# Replacements in a helical minibinder against an acyl carrier protein

The starting design was a 93-residue minibinder that laid three of its helices against the target, an acyl carrier protein from Prevotellaceae.

Target sequence: MERKELTEKVKECIKSSLSDVKAVDELNDDTPLIAEDGETGLFDNSLCVLEVTSGLVTEFEVDPAIFKKESFKNVATLVDTIEEALGKK

Starting design: HEEEEEEVSEREFVRAAVAMVELKREIARNENQEEARAVRAILRDMKRNPFDAEPDEGEIEREERELARIAPRPVRLLRELIAFFRRSERRRR

Structure prediction before any mutation:
């Protein structure tokens, strides 16, 4: 799967997973997800993180253990994590 | 000890993610719409209200007891998710 297509599928999964929680309008590759102190990221509580993670695990059939803290820095790092896992399949 | 409470381990995260996947599957297979709706409502409330991450424990226990009579498998998975959420959100406050 091409990285461009993978990125779009990941963005769709994020939007779908959070659809009943908050409005998610436009996602860019550098959109912060889990932000460091003093910043606000899209995933502002741990259940949002789990909701999106479970959606990604289901969509891409990946092992949830592939997700690390660094994976959730922004959309691009999340896609990197999934891309690496799919390459090992 | 206290440093351990300040950091959610990767193992806890993985277990919670697996529990969430399984819970979603149980809800999707559940032909009892009242039961499925109740579980989804609890999850939705927790996701929308982070400052209420520690809601009234009496209310949570009562809701779990009611669901356990109707849907014991989903309640076990839900309990795992609530415990993860409470530990994770305590560290964020």
């Amino acid at each position: 799967m091409e990285r461009k297509e993978l990125t779009e599928k990941v963005k769709e999964c994020i939007k779908s997973s959070l659809s009943d929680v908050k409005a998610v309008d436009e996602l860019n590759d550098d959109t912060p997800l889990i932000a460091e102190d003093g910043e606000t990221g899209l995933f502002d509580n741990s259940l949002c993180v789990l909701e999106v993670t479970s959606g990604l695990v289901t969509e891409f059939e990946v092992d949830p253990a592939i997700f690390k803290k660094e994976s959730f820095k922004n959309v691009a790092t999340l896609v990197d994590t999934i891309e690496e896992a799919l390459g090992k399949k | 000890h206290e440093e351990e409470e300040e950091e959610v381990s990767e193992r806890e995260f993985v277990r919670a993610a697996v529990a969430m996947v399984e819970l979603k599957r149980e809800i999707a297979r559940n032909e009892n719409q009242e039961e499925a709706r109740a579980v989804r409502a609890i999850l939705r409330d927790m996701k929308r209200n982070p400052f209420d991450a520690e809601p009234d424990e009496g209310e949570i226990e009562r809701e779990e007891r009611e669901l356990a009579r109707i849907a014991p498998r989903p309640v076990r998975l839900l309990r795992e998710l609530i415990a993860f959420f409470r530990r994770s959100e305590r560290r964020r406050r």

Helix 1 covered a largely nonpolar patch, with binder Phe13 against target Val49, Leu50, Thr53 and Phe72. From helix 2, Lys47 paired with target Asp20 and Glu51, while helix 4 met the target from Asp44 to Leu50. All structures and binding changes described here were predicted by computer, and none was measured.

## Trial 1

S88A was predicted to diminish binding. Binder Ser88, on helix 4, had only grazed target Ser46, and the variant could not be placed reliably. The hydroxyl may have mattered more at this polar edge than so light a contact suggested.

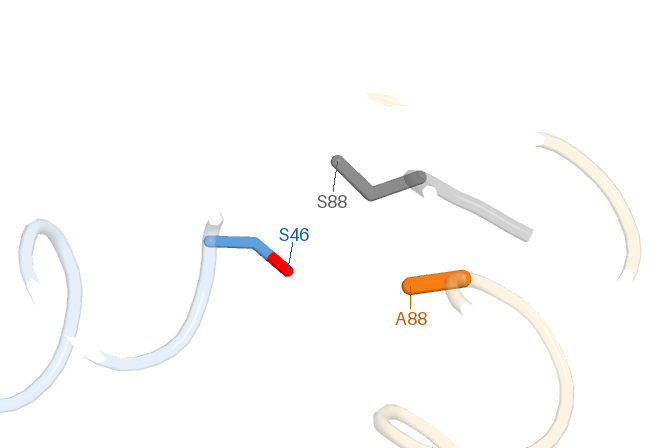
S88A near target Ser46, with the old side chain gray, the new one orange and target residues blue. The close-ups each come from a single predicted structure, whose polar contacts are dashed; the text counts only contacts that most of the models share.

## Trial 2

A16Y, E89L and R92E together brought a large predicted loss. Binder Ala16 had rested on target Leu50, Glu89 had hydrogen-bonded to target Ser46, and Arg92 to the backbone of target Asp44. No dependable pose emerged, so crowding, lost hydrogen bonds and charge repulsion all remained possible causes.

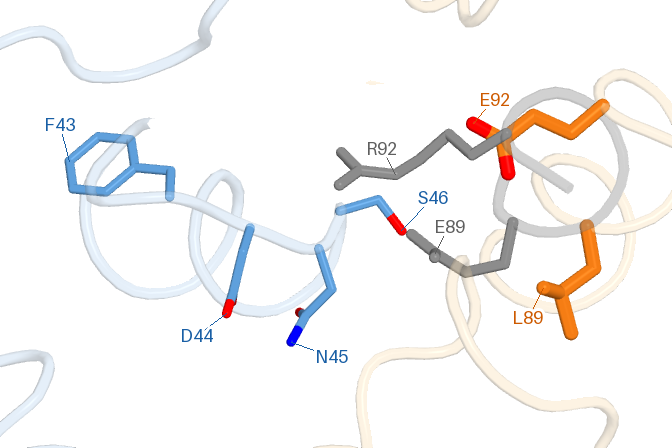
R92E and E89L, laid onto the earlier pose, near target Asp44, Asn45 and Ser46.

## Trial 3

With V14F, M20K and R48K, predicted affinity was much lower. Binder Val14 had sat against target Pro64 and Ala65, Met20 against target Ser54, and Arg48 had bonded to the backbone of target Asp20. The variant's position was uncertain, though added bulk and charge could both have disturbed helix 1.

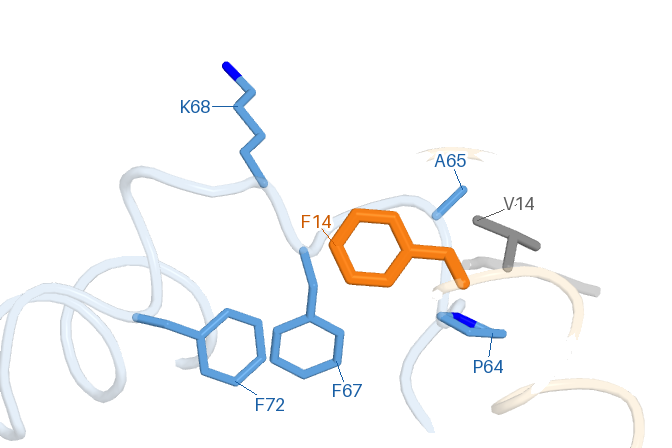
V14F near target Pro64, Ala65 and Phe72.

## Trial 4

The pair M20N and R92K was predicted to be deleterious. Asparagine offered less nonpolar surface to target Ser54, and lysine fewer hydrogen-bond donors to the target Asp44 backbone. Without a trustworthy pose, neither explanation could be checked.

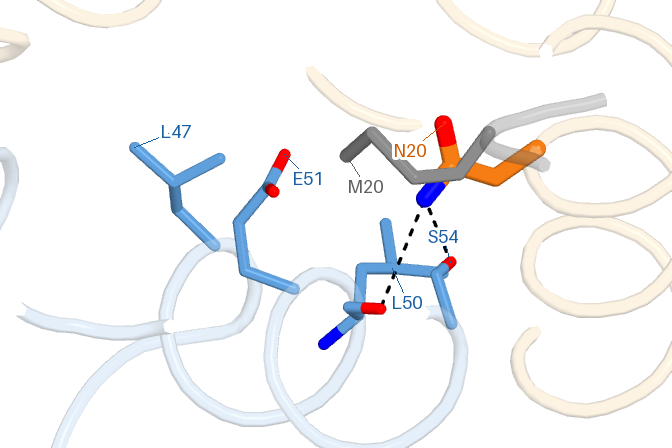
M20N near target Leu50, Glu51 and Ser54.

## Trial 5

E10Y with M20S was predicted to diminish binding sharply. The replacements removed the charge that had paired with target Lys68 and most of the side chain that had covered target Ser54. No clear binding mode remained to separate their effects.

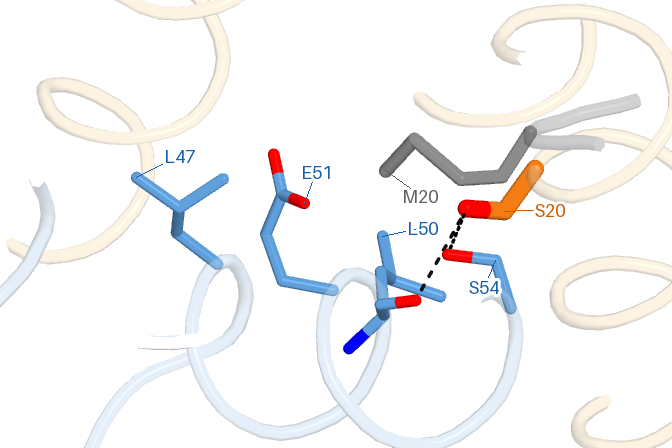
M20S near target Leu50, Glu51 and Ser54.

## Trial 6

Predicted affinity was lower for E10I and R44K. Isoleucine could not keep the salt bridge to target Lys68, while binder Arg44 had only brushed target Asp20. The modelled complex was too uncertain to show which change mattered.

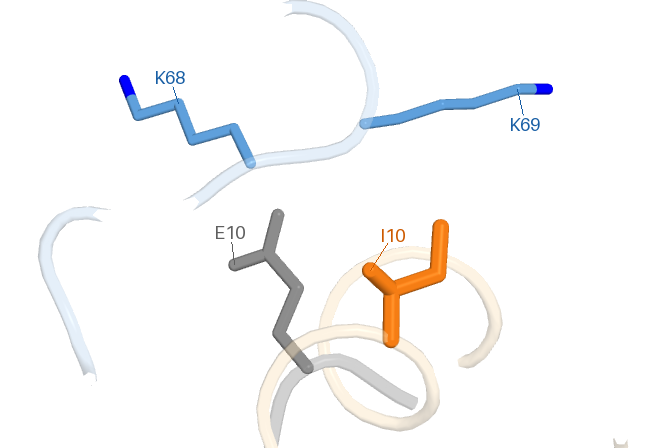
E10I near target Lys68 and Lys69.

## Trial 7

E10R, F13Y and E89D produced a large predicted loss. They put a positive charge by target Lys68, added a hydroxyl to the ring in the nonpolar patch, and shortened the acid that had reached target Ser46. Any could have hurt, and the variant had no reliable placement.

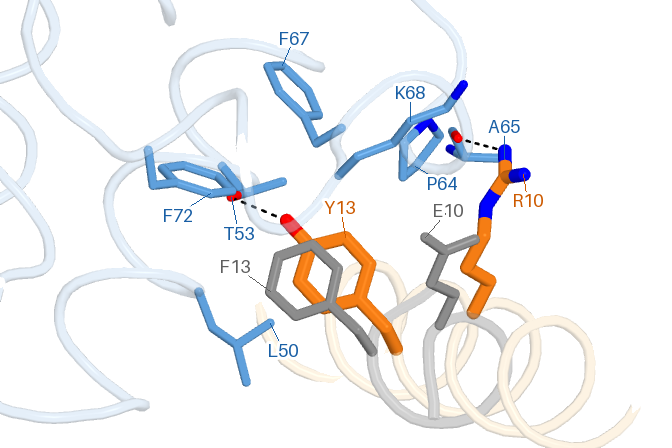
F13Y and E10R near target Leu50, Thr53, Lys68 and Phe72.

## Trial 8

F84Y was predicted to boost binding, and the variant became the parent sequence, the base for further replacements. Binder Phe84 had contacted target Ser46 and Leu50. Tyrosine kept Leu50, while neighboring Phe85 picked up Ser46. The hydroxyl showed no hydrogen bond to the target, so the benefit may have come from a resettling of helix 4.

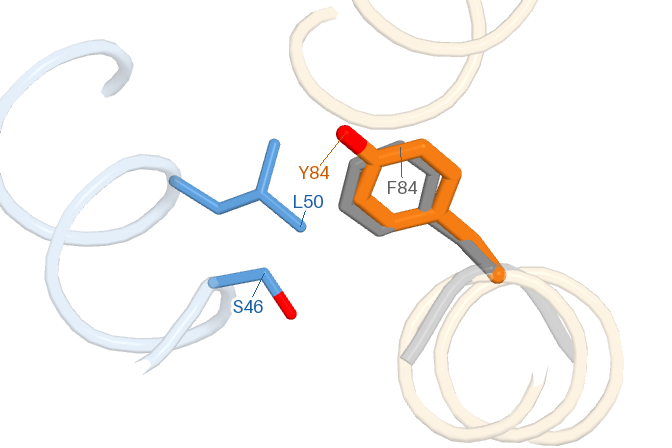
F84Y near target Ser46 and Leu50.

## Trial 9

R44L, R48Y and F85I were predicted to be strongly deleterious. Two arginines near target Asp20 were lost, along with the ring that had covered target Asn45, Ser46 and Leu47. Both flanks may have weakened, but the pose was unresolved.

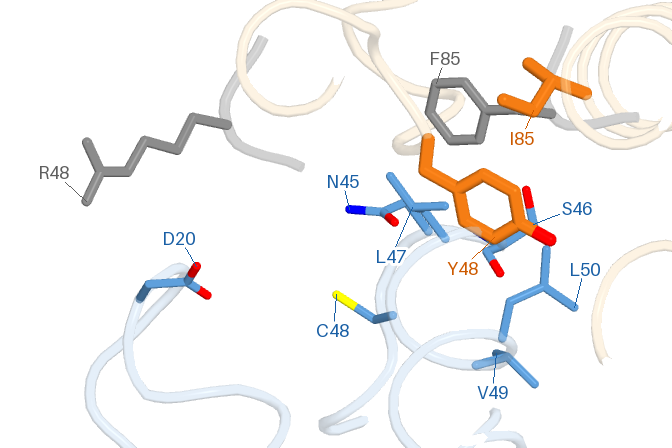
R48Y and F85I, laid onto the earlier pose, near target Asp20, Asn45, Ser46 and Leu47.

## Trial 10

H1S gave a predicted gain and was carried forward. Neither residue at the binder's N-terminus made lasting contact with the target. A hydrogen bond appeared between the binder Lys47 backbone and target Asn45, but the contacts did not explain how so remote a change acted.

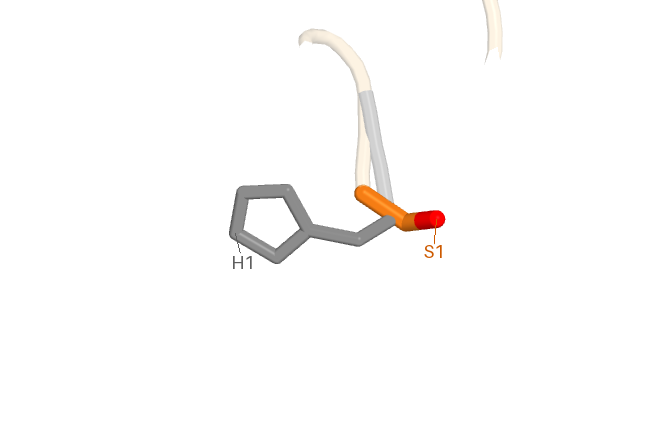
H1S, with no target residue close enough to be drawn.

## Trial 11

Predicted affinity was higher with N30S and P74N, and both joined the parent sequence. These binder loop positions stayed clear of the target before and after. Binder Lys47 gained a hydrogen bond to the backbone of target Ser17, so any effect was presumably indirect.

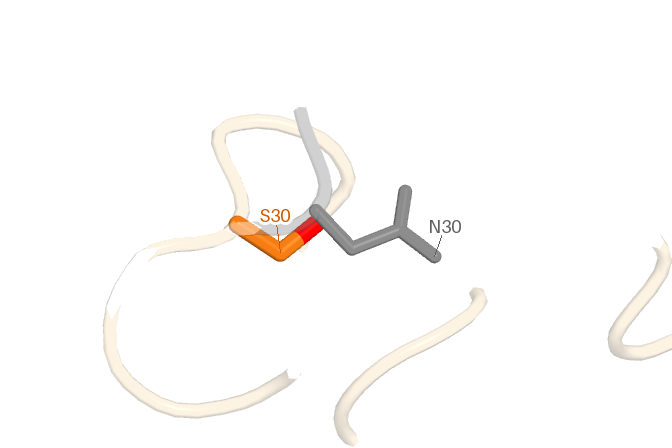
N30S, with no target residue close enough to be drawn.

## Trial 12

M20L led to a predicted loss. Leucine kept methionine's contacts with target Glu51 and Ser54 and added Leu50, but binder Lys47 lost its bond to target Ser17. Since lysine, asparagine and serine had also appeared here in losing variants, methionine's flexible, nonpolar chain may have fitted particularly well.

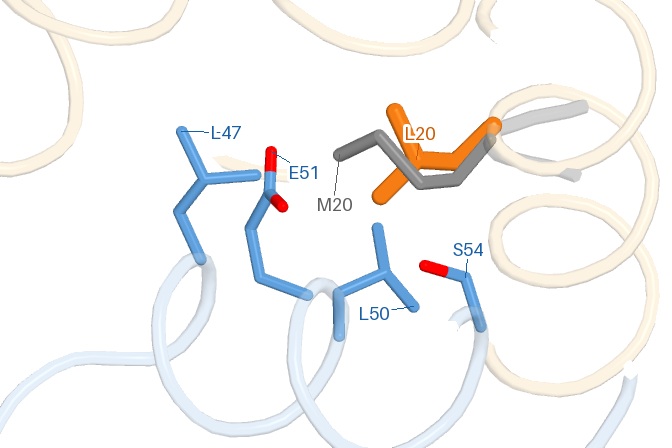
M20L near target Leu47, Leu50, Glu51 and Ser54.

## Trial 13

F13L and L43M were predicted to diminish binding. Leu13 reached the same target residues as the ring had, while Met43 gave up light contacts with target Leu47 and Glu51. Binder Glu6 and Glu10 gained interactions with target Lys69, but binder Met20, Arg44 and Met46 each lost packing. The binder may have shifted toward one end of the site.

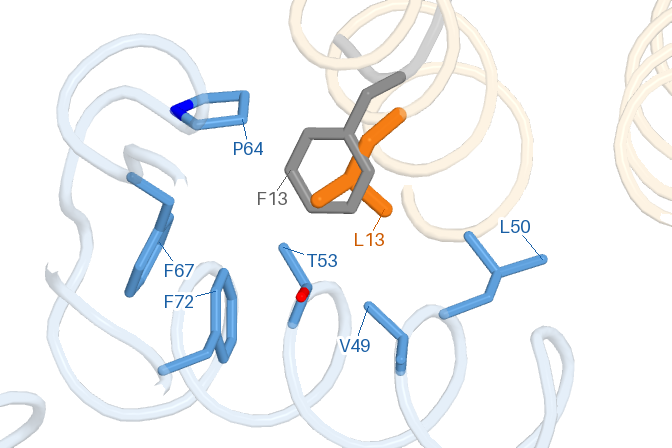
F13L near target Val49, Leu50, Thr53 and Phe72.

## Trial 14

E10H, K47R and L81I were predicted to be beneficial, and all entered the parent sequence. His10 traded the salt bridge with target Lys68 for packing on Ala65 and Lys68 and hydrogen bonds to the backbone of Ala65 and Phe67. Arg47 kept both salt bridges and gained target Leu18, though it lost the Ser17 bond and some packing. Ile81 only skimmed target Leu47 and Leu50.

Elsewhere, binder Phe13 reached target Phe67, and Arg48 exchanged its backbone bond to target Asp20 for a salt bridge. Both ends of the interface had reorganized, so no single replacement could be credited.

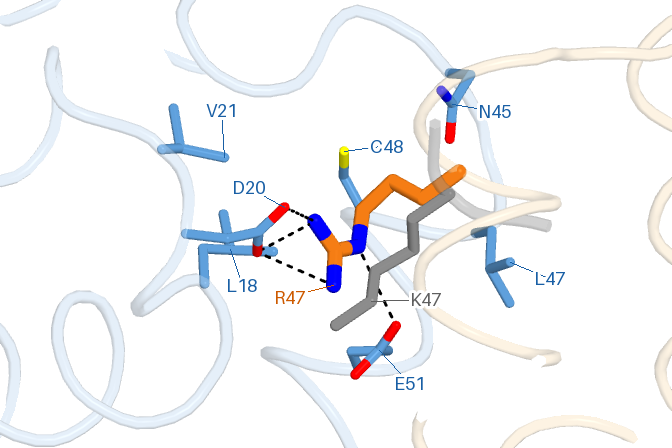
K47R near target Leu18, Asp20, Cys48 and Glu51.

## Trial 15

Predicted affinity fell with H10W and R47N. Trp10 lay against target Phe67, Lys68, Lys69 and Phe72 but lacked histidine's backbone bonds. Asn47 bonded to target Asn45 but could not form salt bridges with Asp20 and Glu51, and binder Arg48 lost its bridge too. The new packing apparently did not repay the lost polar interactions.

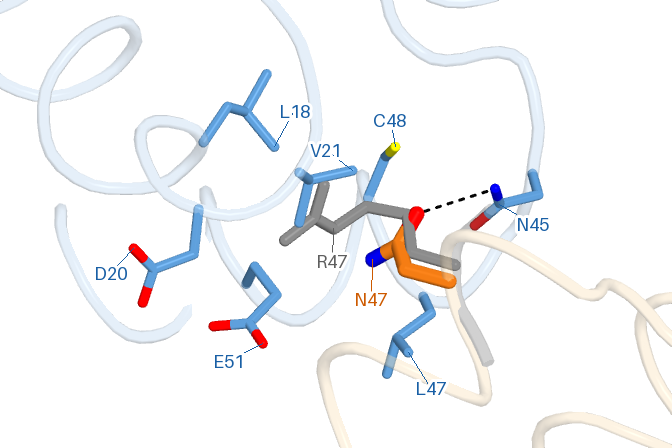
R47N near target Asp20, Asn45 and Glu51.

## Trial 16

Y84V was predicted to be deleterious. Valine no longer reached target Leu50, and binder Met20 also left that residue, while Phe13 lost target Phe67. Like phenylalanine before it, tyrosine probably supplied reach that a short, branched side chain could not.

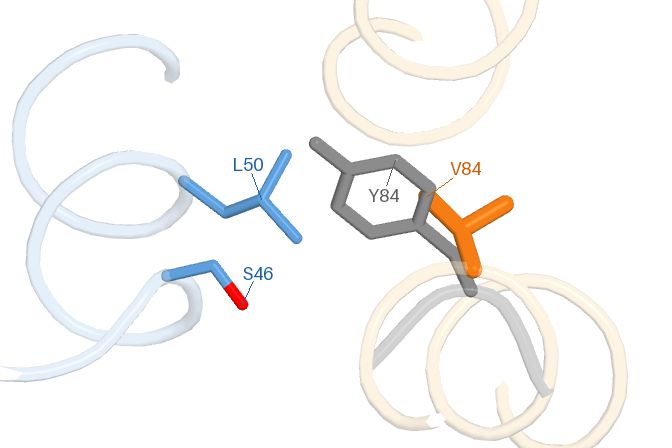
Y84V near target Ser46 and Leu50.

## Trial 17

A17V was predicted to be neutral and was not kept. Valine turned alanine's glancing contacts with target Thr53, Ser54 and Pro64 into firmer packing. Binder Lys24, however, exchanged its salt bridge with target Glu51 for hydrogen bonds, and the effects may have cancelled.

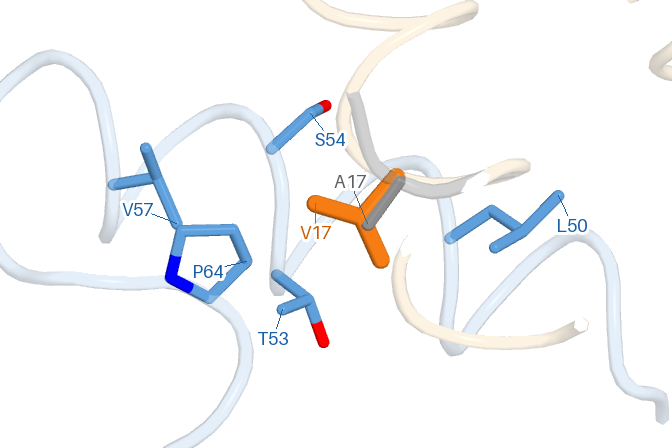
A17V near target Thr53, Ser54 and Pro64.

## Trial 18

R44A with R48V gave a predicted loss. Both binder arginines had lain against target Asp20, with Arg48 forming a salt bridge, and neither small replacement held a contact. Binder Arg47 also lost its bridge to Asp20, suggesting that the basic cluster worked as a unit.

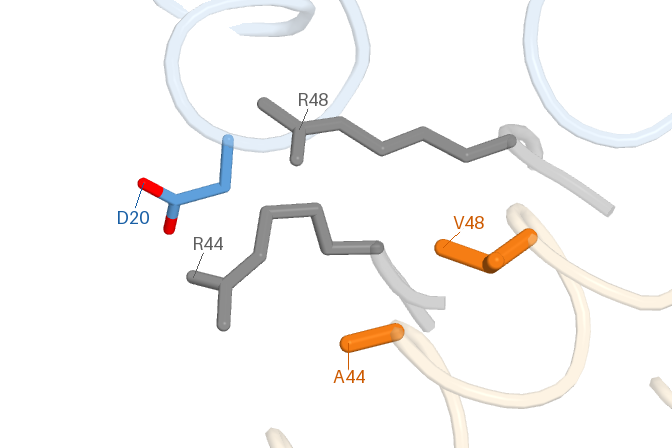
R48V and R44A near target Asp20.

## Trial 19

Predicted affinity was far lower with H10F and E89R. Phe10 touched target Phe67 and Lys68 but could not reproduce histidine's hydrogen bonds. Arg89 made no stable contact where glutamate had gripped target Asn45 and Ser46. Polar anchors had gone from two separate edges, plausibly explaining the size of the loss.

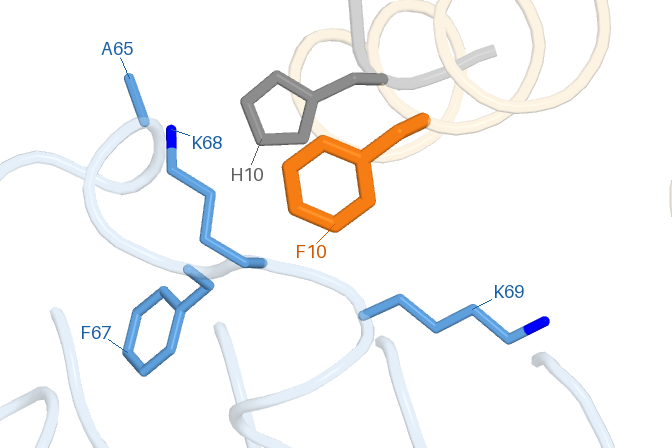
H10F near target Ala65, Phe67 and Lys68.

## The final design

The best design was the parent sequence from trial 14, carrying H1S, E10H, N30S, K47R, P74N, L81I and F84Y. It showed a large predicted gain over the start and a confidently modelled interface.

Final design: SEEEEEEVSHREFVRAAVAMVELKREIARSENQEEARAVRAILRDMRRNPFDAEPDEGEIEREERELARIAPRNVRLLREIIAYFRRSERRRR

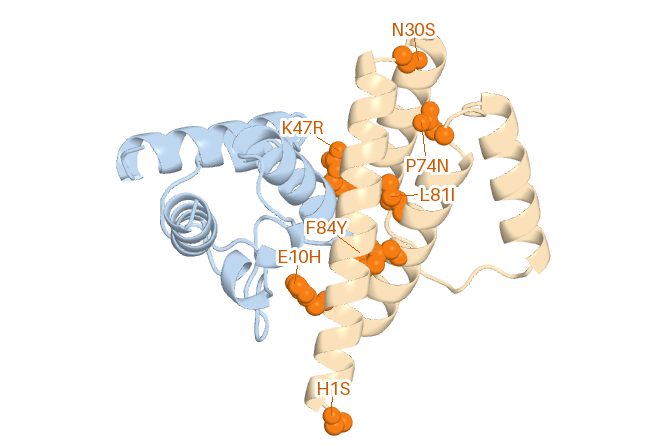
The final complex, with the target pale blue, the binder pale orange and side chains that differ from the start as orange spheres.

## What this target wants from a binder

The predictions favored a nonpolar center on target Leu50 and its neighbors, covered by binder Phe13, Met20 and Tyr84, with Phe85 beside target Leu47. Single replacements supported tyrosine over phenylalanine or valine at binder position 84 and methionine over leucine at 20. Extra bulk at 17 brought no predicted benefit.

Around that center, they favored specific polar partners: arginines at binder positions 44, 47 and 48 facing target Asp20 and Glu51, histidine at 10 bonding to the backbone of target Ala65 and Phe67, and Ser88, Glu89 and Arg92 along target Asp44 to Ser46. Except for Ser88, these preferences rested on combined replacements and were less certain. The changes to avoid, by these predictions, were stripping positive charge from helix 2, shortening the central side chains, and trading hydrogen bonds at the rim for hydrophobic bulk.